A binder for this site on a histidine phosphatase family protein from Sphingomonadales faces a mixed chemical problem. Basic and acidic side chains lie among exposed backbone groups and aromatic and aliphatic patches, many of them on loops. Covering the nonpolar surface can strip water from neighboring polar groups, which then need new partners.

Target sequence: MKRLALLRHAKSDWDAGASSDFDRPICDEGRTAAQAMGRYIKHSCGEYRHALVSPARRCCETFDAVCCEFDEAPEKVLEDRIYLASAGTLLELVQAQDDGFDELLLVGHNPGLTFLALDLIRLDDNVSDRERIAAKFPTAGFVQLECDVSHWSDVCSSGCDLKLRRYPIEELS

Starting design, a helical minibinder of 65 residues: MDKLIEKLKSLDPLGDAKELIQIYLQTISKEQFLFFTNDYFEDNNVPIKIQEKMLEKAKEFIEKQ

Co-folded model of the target and the binder:
Amino acid sequence: MKRLALLRHAKSDWDAGASSDFDRPICDEGRTAAQAMGRYIKHSCGEYRHALVSPARRCCETFDAVCCEFDEAPEKVLEDRIYLASAGTLLELVQAQDDGFDELLLVGHNPGLTFLALDLIRLDDNVSDRERIAAKFPTAGFVQLECDVSHWSDVCSSGCDLKLRRYPIEELS
Amino acid sequence: MDKLIEKLKSLDPLGDAKELIQIYLQTISKEQFLFFTNDYFEDNNVPIKIQEKMLEKAKEFIEKQ
């Protein structure tokens, strides 16, 4: 069993005077949302000990805000290929992970995260949950998939169950 | 697809239109492109004037390819 969690970066601060898109930080609203999501993840999901994180500043800051709520932060790997990546690239990165661990947190960007989630979720009676993600995978949104495989390289289209979906509006409302 | 995204990173290093161009390359219809473009603009509070500038730059890049 492999568990893959997808976390979209929190809302960015357009007015922060960043020199490039890559360097744009999260805003105060986004940080608050990420901290709320960190508390949710801690109480609902258990331990993510390994994370792949886009090196974009907003992804790193989102990861830090989420993980400051944990008792033990995951081991973070900055992976350049996640920045603005397609779903195909994201799947390749997931499939390349070490089988020595069974849980992975992926912090990245849309539309790649949305398309990856929709590609991996099993085509069965759970159509309404899949449609919820298709309608909106927001900033600081969280999706946890369980894939009934023994190796990361075997994670494939329609091979995972959607176990958790939680968005900041649900945590802050 | 991913090789085109890497080329984009080198051609637009400041990233003014990069987000929209990568959305264009990852979508298969005008409806899907507009959906994710709007998703980006709303979720990052992009000012209207900047939205127009980003769209113009993205269109120019796409038309040159």

All structures and effects on binding described here are computed estimates, and none has been tested by experiment. Each variant carries replacements in the baseline, meaning the best binder design so far.

## Variant 1

p.Glu19Lys in helix 2 accompanies p.Phe36Arg and p.Tyr40Arg in helix 3. Binder Glu19 and Tyr40 both meet target Asp21, while binder Phe36 rests against target Pro111, Thr114 and Phe115. In the model, these replacements render the binder far less sticky toward the target, and they are dropped. No reliable pose emerges. Putting charge against a largely nonpolar patch is a plausible cause, though it is not isolated.

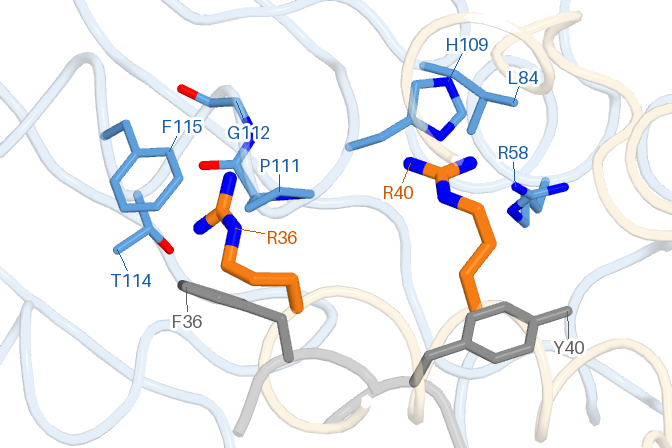
p.Phe36Arg and p.Tyr40Arg overlaid on the baseline pose near target Arg58, Pro111 and Phe115, with old side chains gray, new ones orange and target residues blue. Throughout, dashed lines are the polar contacts of just the one model drawn; some don't hold up in repeat predictions, and the text doesn't count them.

## Variant 2

This variant combines p.Gln22Arg (helix 2), p.Glu42Leu (helix 3) and p.Pro47Leu (the following loop). The original residues respectively contact target Leu84 and Asn110, graze target Lys11, and lean on target Trp14. The modeled complex seems far more loosely bound, so the baseline stands. The binder's placement is too uncertain for contacts to explain the loss.

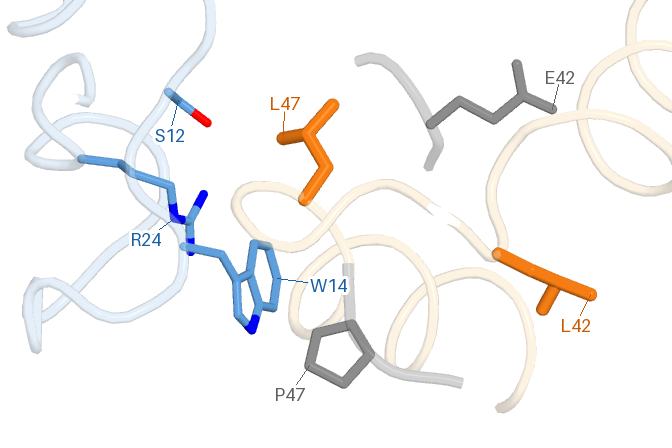
p.Pro47Leu and p.Glu42Leu overlaid on the baseline pose near target Ser12, Trp14 and Arg24.

## Variant 3

p.Glu19Gln alone changes a binder carboxylate lying against that of target Asp21. Predicted binding goes up, and the variant becomes the baseline. Binder Gln19 hydrogen-bonds to target Asp21 and also touches target Leu84. An amide of similar size probably helps by turning charge repulsion into a polar partnership.

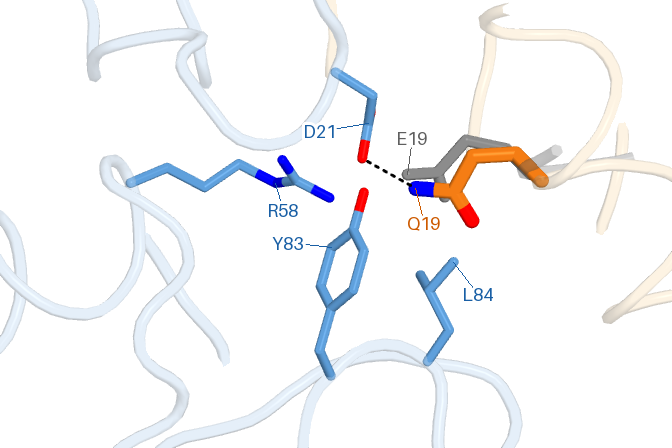
p.Glu19Gln beside target Asp21, Arg58 and Leu84.

## Variant 4

p.Glu42Pro and p.Asp43Pro in helix 3 join p.Val46Ile in the loop. Binder Glu42 is peripheral, Asp43 forms salt bridges to target Arg8 and Lys136, and binder Val46 touches target Trp14. The set is predicted to render the binder far less sticky and is discarded. No dependable pose results. Proline lacks a backbone amide hydrogen, so two in succession probably disrupt the helix.

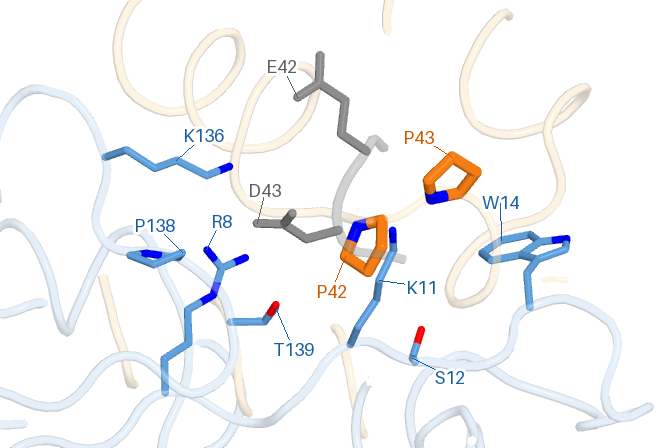
p.Asp43Pro and p.Glu42Pro overlaid on the baseline pose near target Arg8, Ser12 and Lys136.

## Variant 5

The replacements are p.Asp2Glu (helix 1), p.Gln19Val and p.Ile50Lys (helix 4). Binder Asp2 has no steady partner in this baseline, Gln19 bonds to target Asp21, and binder Ile50 touches target Trp14. With all three, the modeled complex seems more tightly bound, and they are carried forward. Binder Val19 still fits against target Asp21 and Leu84, and binder Lys50 keeps the tryptophan contact. The hydrogen bond at position 19 thus appears dispensable, although no single replacement can take the credit.

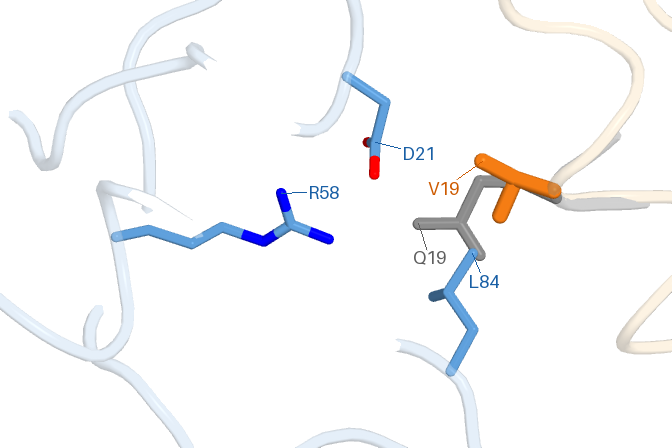
p.Gln19Val beside target Asp21, Arg58 and Leu84.

## Variant 6

p.Gln22Ile alters a helix 2 residue resting on target Leu84. Predicted binding stays about where it is, and the baseline is kept. Binder Ile22 makes the same contact, and helix 1 gains hydrogen bonds without evident benefit. Extra hydrophobicity here seems to add little.

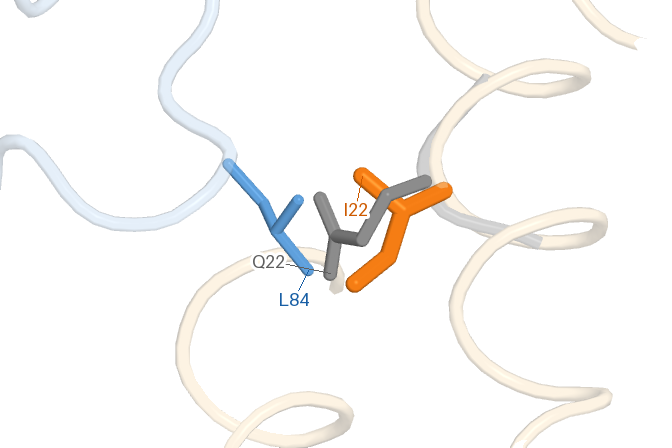
p.Gln22Ile beside target Leu84.

## Variant 7

p.Gln26Leu in helix 2 is paired with p.Val46Met, next to target Trp14. Binder Gln26 hydrogen-bonds to the backbone of target Leu84 and Gly112 and lies against target Ser86 and Pro111. In the model, the pair leaves the binder about as sticky as before and is not retained. Both new side chains preserve the packing, but leucine cannot form those hydrogen bonds. Rearranged contacts may compensate, including a bond from binder Gln22 to the target Leu84 backbone.

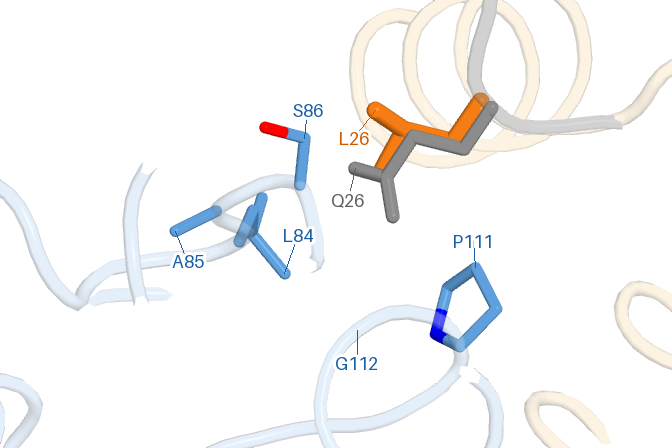
p.Gln26Leu among target Leu84, Ser86, Pro111 and Gly112.

## Variant 8

p.Glu2Asp reverts a position with no steady contact, while p.Gln32Glu adds charge where helix 3 meets target Phe115. The computed complex seems about as tightly bound, leaving the baseline unchanged. Contacts at both positions are unaltered, perhaps because the new carboxylate can stay solvated.

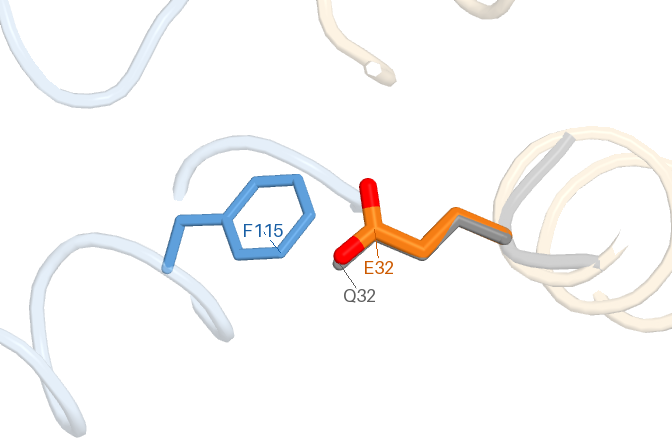
p.Gln32Glu beside target Phe115.

## Variant 9

p.Asp16Leu in helix 2 comes with p.Val46Phe. Both original residues touch target Trp14, and the aspartate also pairs with target Arg24 and bonds to the target Asp21 backbone. Predicted binding goes down sharply, and the variant is dropped. No trustworthy pose is found, so lost polar contacts and crowding around the tryptophan remain conjectures.

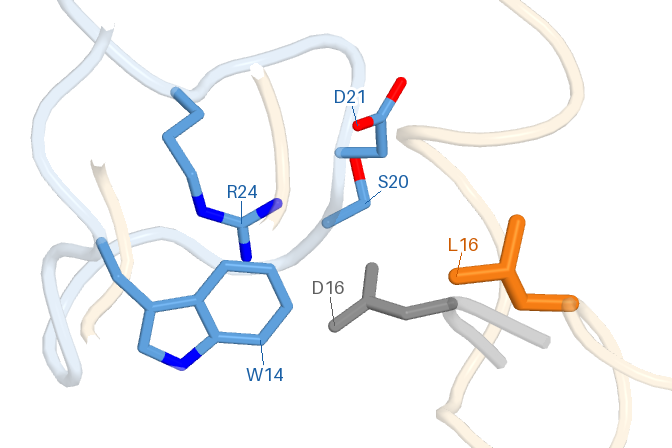
p.Asp16Leu overlaid on the baseline pose near target Trp14, Asp21 and Arg24.

## Variant 10

p.Glu2Asp is combined with p.Glu42Leu and p.Val46Ser. The original residues respectively lack a steady partner, brush target Lys11 and Lys136, and touch target Trp14. The modeled complex seems much more loosely bound, and the baseline stands. The pose is unresolved. Because variant 8 tolerates p.Glu2Asp, suspicion falls on losing an acid near the lysines or a nonpolar contact with the tryptophan.

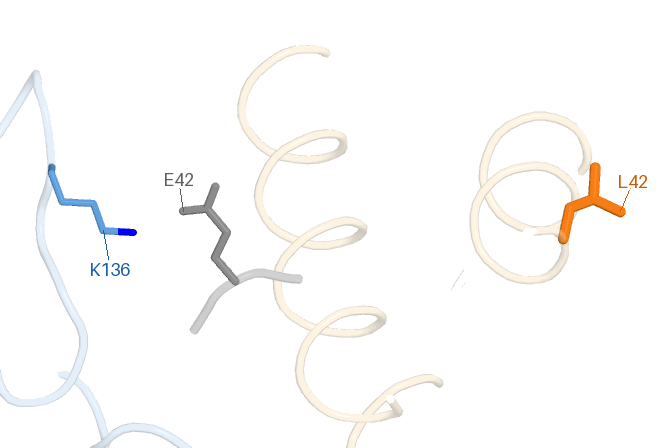
p.Glu42Leu overlaid on the baseline pose near target Lys136.

## Variant 11

This variant carries p.Asp16Tyr, p.Asn45His and p.Lys50Ala. Binder Asp16 pairs with target Arg24 and, like binder Lys50, touches target Trp14; the binder's loop residue Asn45 bonds to the target Ser12 backbone. The set is predicted to render the binder far less sticky and is not kept. The tyrosine meets target Trp14, Ser20 and Asp21, the histidine meets target Lys11, and the alanine still reaches the tryptophan. This packing apparently fails to repay the lost polar interactions.

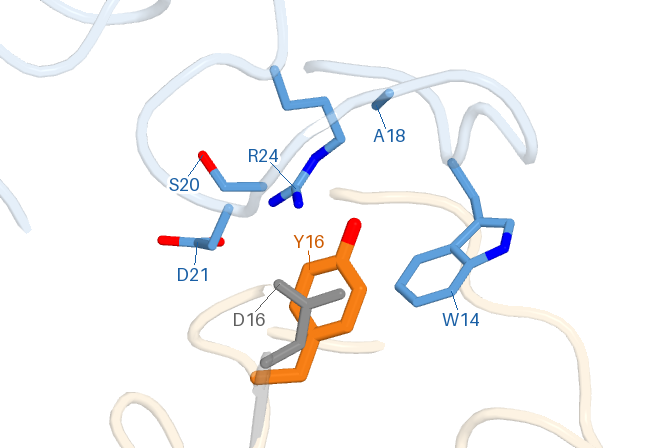
p.Asp16Tyr among target Trp14, Ser20, Asp21 and Arg24.

## Variant 12

p.Asp39Pro changes a helix 3 residue that forms salt bridges to target Arg8 and Lys136 and a hydrogen bond to target Asn110. Computed binding goes down steeply, so the aspartate stays. Binder Pro39 makes no lasting contact, and binder Asp43 also loses its bridge to target Lys136. Both lost charge pairing and helix distortion probably contribute.

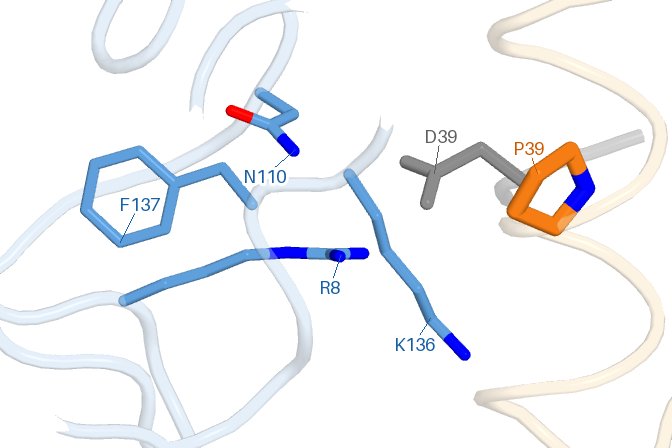
p.Asp39Pro near target Arg8, Asn110 and Lys136.

## Variant 13

p.Val19Asn alters the contact with target Asp21 and Leu84, and p.Asp39Tyr the contact with target Arg8, Asn110 and Lys136. In the model, they render the binder much less sticky, and both are discarded. No reliable arrangement is obtained. A bulky neutral ring may suit the basic cluster poorly, but its effect is not isolated.

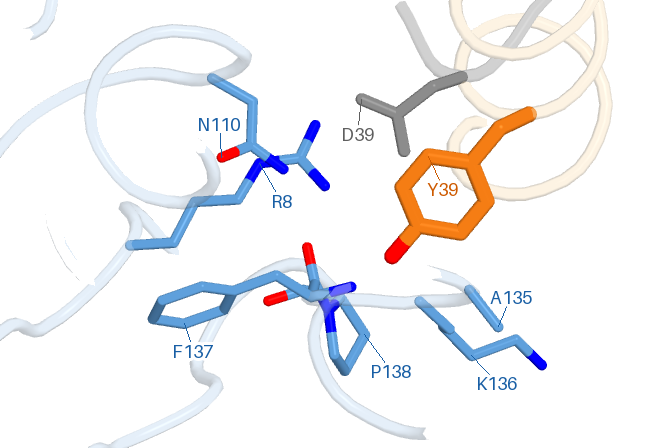
p.Asp39Tyr overlaid on the baseline pose near target Arg8, Asn110 and Lys136.

## Variant 14

p.Thr37Ser and p.Asp43Ser both lie in helix 3. The threonine has no steady target contact, whereas the aspartate bridges target Arg8 and Lys136 and touches target Ser12 and Thr139. With this pair, the modeled complex seems more tightly bound, and the variant becomes the baseline.

Binder Ser37 remains uninvolved, while Ser43 hydrogen-bonds to target Arg8 and keeps the backbone bond to target Ser12. Binder Tyr40 and Asn44 gain hydrogen bonds to target Arg24 and the Trp14 backbone respectively, although binder Asp16 and Asp39 each lose a salt bridge. A smaller residue at position 43 may let the helix settle better, but neither replacement is tested alone.

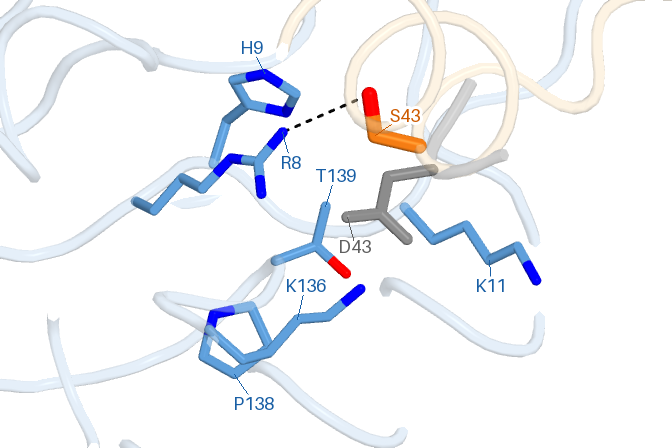
p.Asp43Ser among target Arg8, Lys11, Lys136 and Thr139.

## Variant 15

p.Tyr40Phe removes a hydroxyl from a residue bonded to target Asp21 and Arg24, and p.Val46Ala shortens a side chain on target Trp14. Predicted binding goes down, and the baseline is kept. Both positions retain packing, but the tyrosine's hydrogen bonds vanish, as does that between binder Ser43 and target Arg8. These polar losses plausibly contribute.

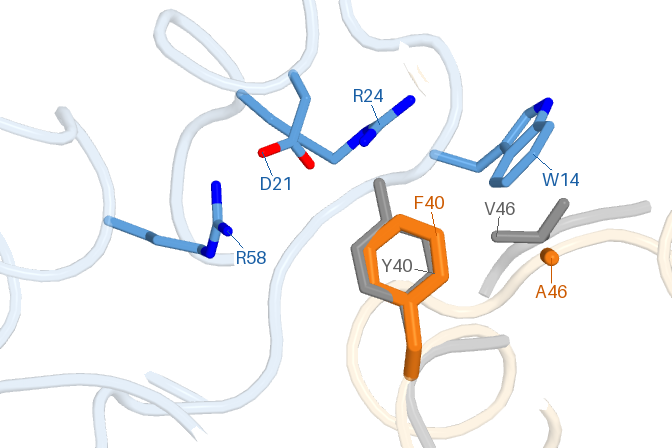
p.Tyr40Phe and p.Val46Ala near target Trp14, Asp21 and Arg24.

## Variant 16

p.Asp16Ser, p.Val19Ala and p.Ser43Val change residues that respectively contact target Trp14, target Asp21 and Leu84, and target Arg8 and Ser12. They are predicted to render the binder far less sticky and are dropped. Binder Ser16 keeps its contact, but Ala19 no longer reaches target Asp21. Binder Val43 presses against target Arg8 and Thr139 without a side-chain hydrogen bond. Thinner packing and a nonpolar group beside arginine may both be costly.

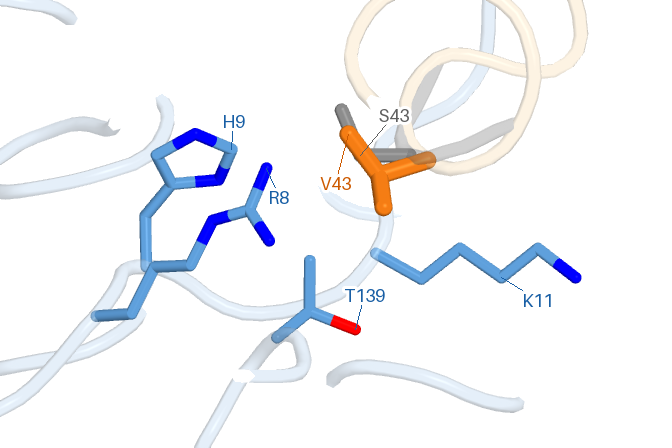
p.Ser43Val near target Arg8, Lys11 and Thr139.

## Variant 17

p.Gln26Arg changes the residue bonded to the backbone of target Leu84 and Gly112, alongside p.Val46Ala at target Trp14. The computed complex seems far more loosely bound, so neither is retained. Packing persists, but binder Arg26 loses the bond to target Gly112, and binder Ser43 loses its bond to target Arg8. Variant 15 shares p.Val46Ala and falls less, which suggests that arginine's length or charge fits poorly here.

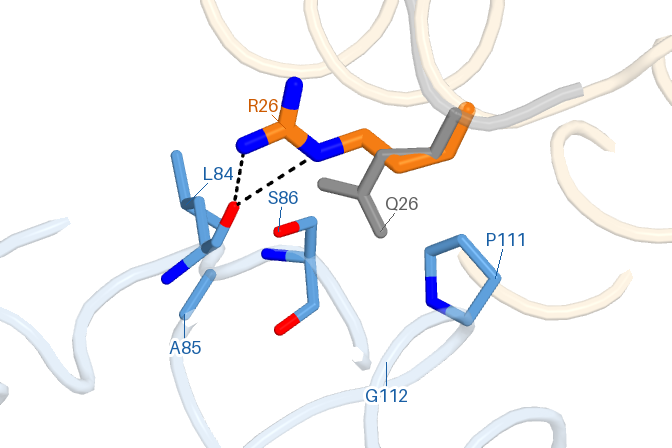
p.Gln26Arg among target Leu84, Ser86, Pro111 and Gly112.

## Variant 18

p.Asp16Thr and p.Met54Leu (helix 4) alter two contacts with target Trp14, and p.Gln32Met alters one with target Phe115. Predicted binding goes down sharply, and the baseline stands. All three new residues keep their partners. Binder Gln26 loses its bond to target Gly112 while other bonds appear, so the contacts do not readily explain so large a drop.

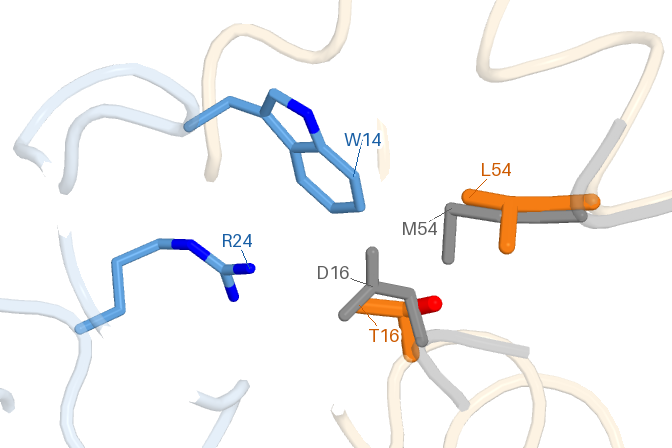
p.Asp16Thr and p.Met54Leu near target Trp14 and Arg24.

## The resulting design

Variant 14 is the best overall, with a confidently modeled interface and far better predicted binding than the start. It carries p.Asp2Glu, p.Glu19Val, p.Thr37Ser, p.Asp43Ser and p.Ile50Lys.

Final sequence: MEKLIEKLKSLDPLGDAKVLIQIYLQTISKEQFLFFSNDYFESNNVPIKKQEKMLEKAKEFIEKQ

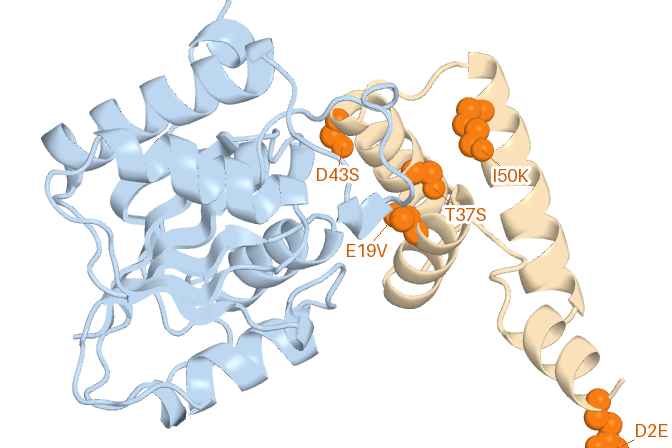
The whole final complex, with the target pale blue, the binder pale orange and side chains that differ from the start as orange spheres.

The predictions favor an interface carried by binder helices 2 and 3. In helix 2, the clearest preference is for a neutral residue at position 19, such as valine or glutamine, that reaches both target Asp21 and Leu84. Binder position 22 accepts glutamine or isoleucine, and position 26 accepts glutamine or, in the pairing tested, leucine.

In helix 3, the favored designs place phenylalanine at position 36 on the target's Pro111 and Phe115 patch, aspartate at 39 against target Arg8, and tyrosine at 40 by target Asp21 and Arg24. The best also has an acid at binder position 42 for target Lys136 and a small polar residue at binder position 43. Target Trp14 is surrounded by binder Asp16, Val46, Pro47, Lys50 and Met54.

The predictions disfavor proline in helix 3 and an acid at binder position 19. Less certainly, because these occur only alongside other replacements, they disfavor arginine at binder positions 22, 26, 36 and 40, and the loss of binder Asp16 or Glu42.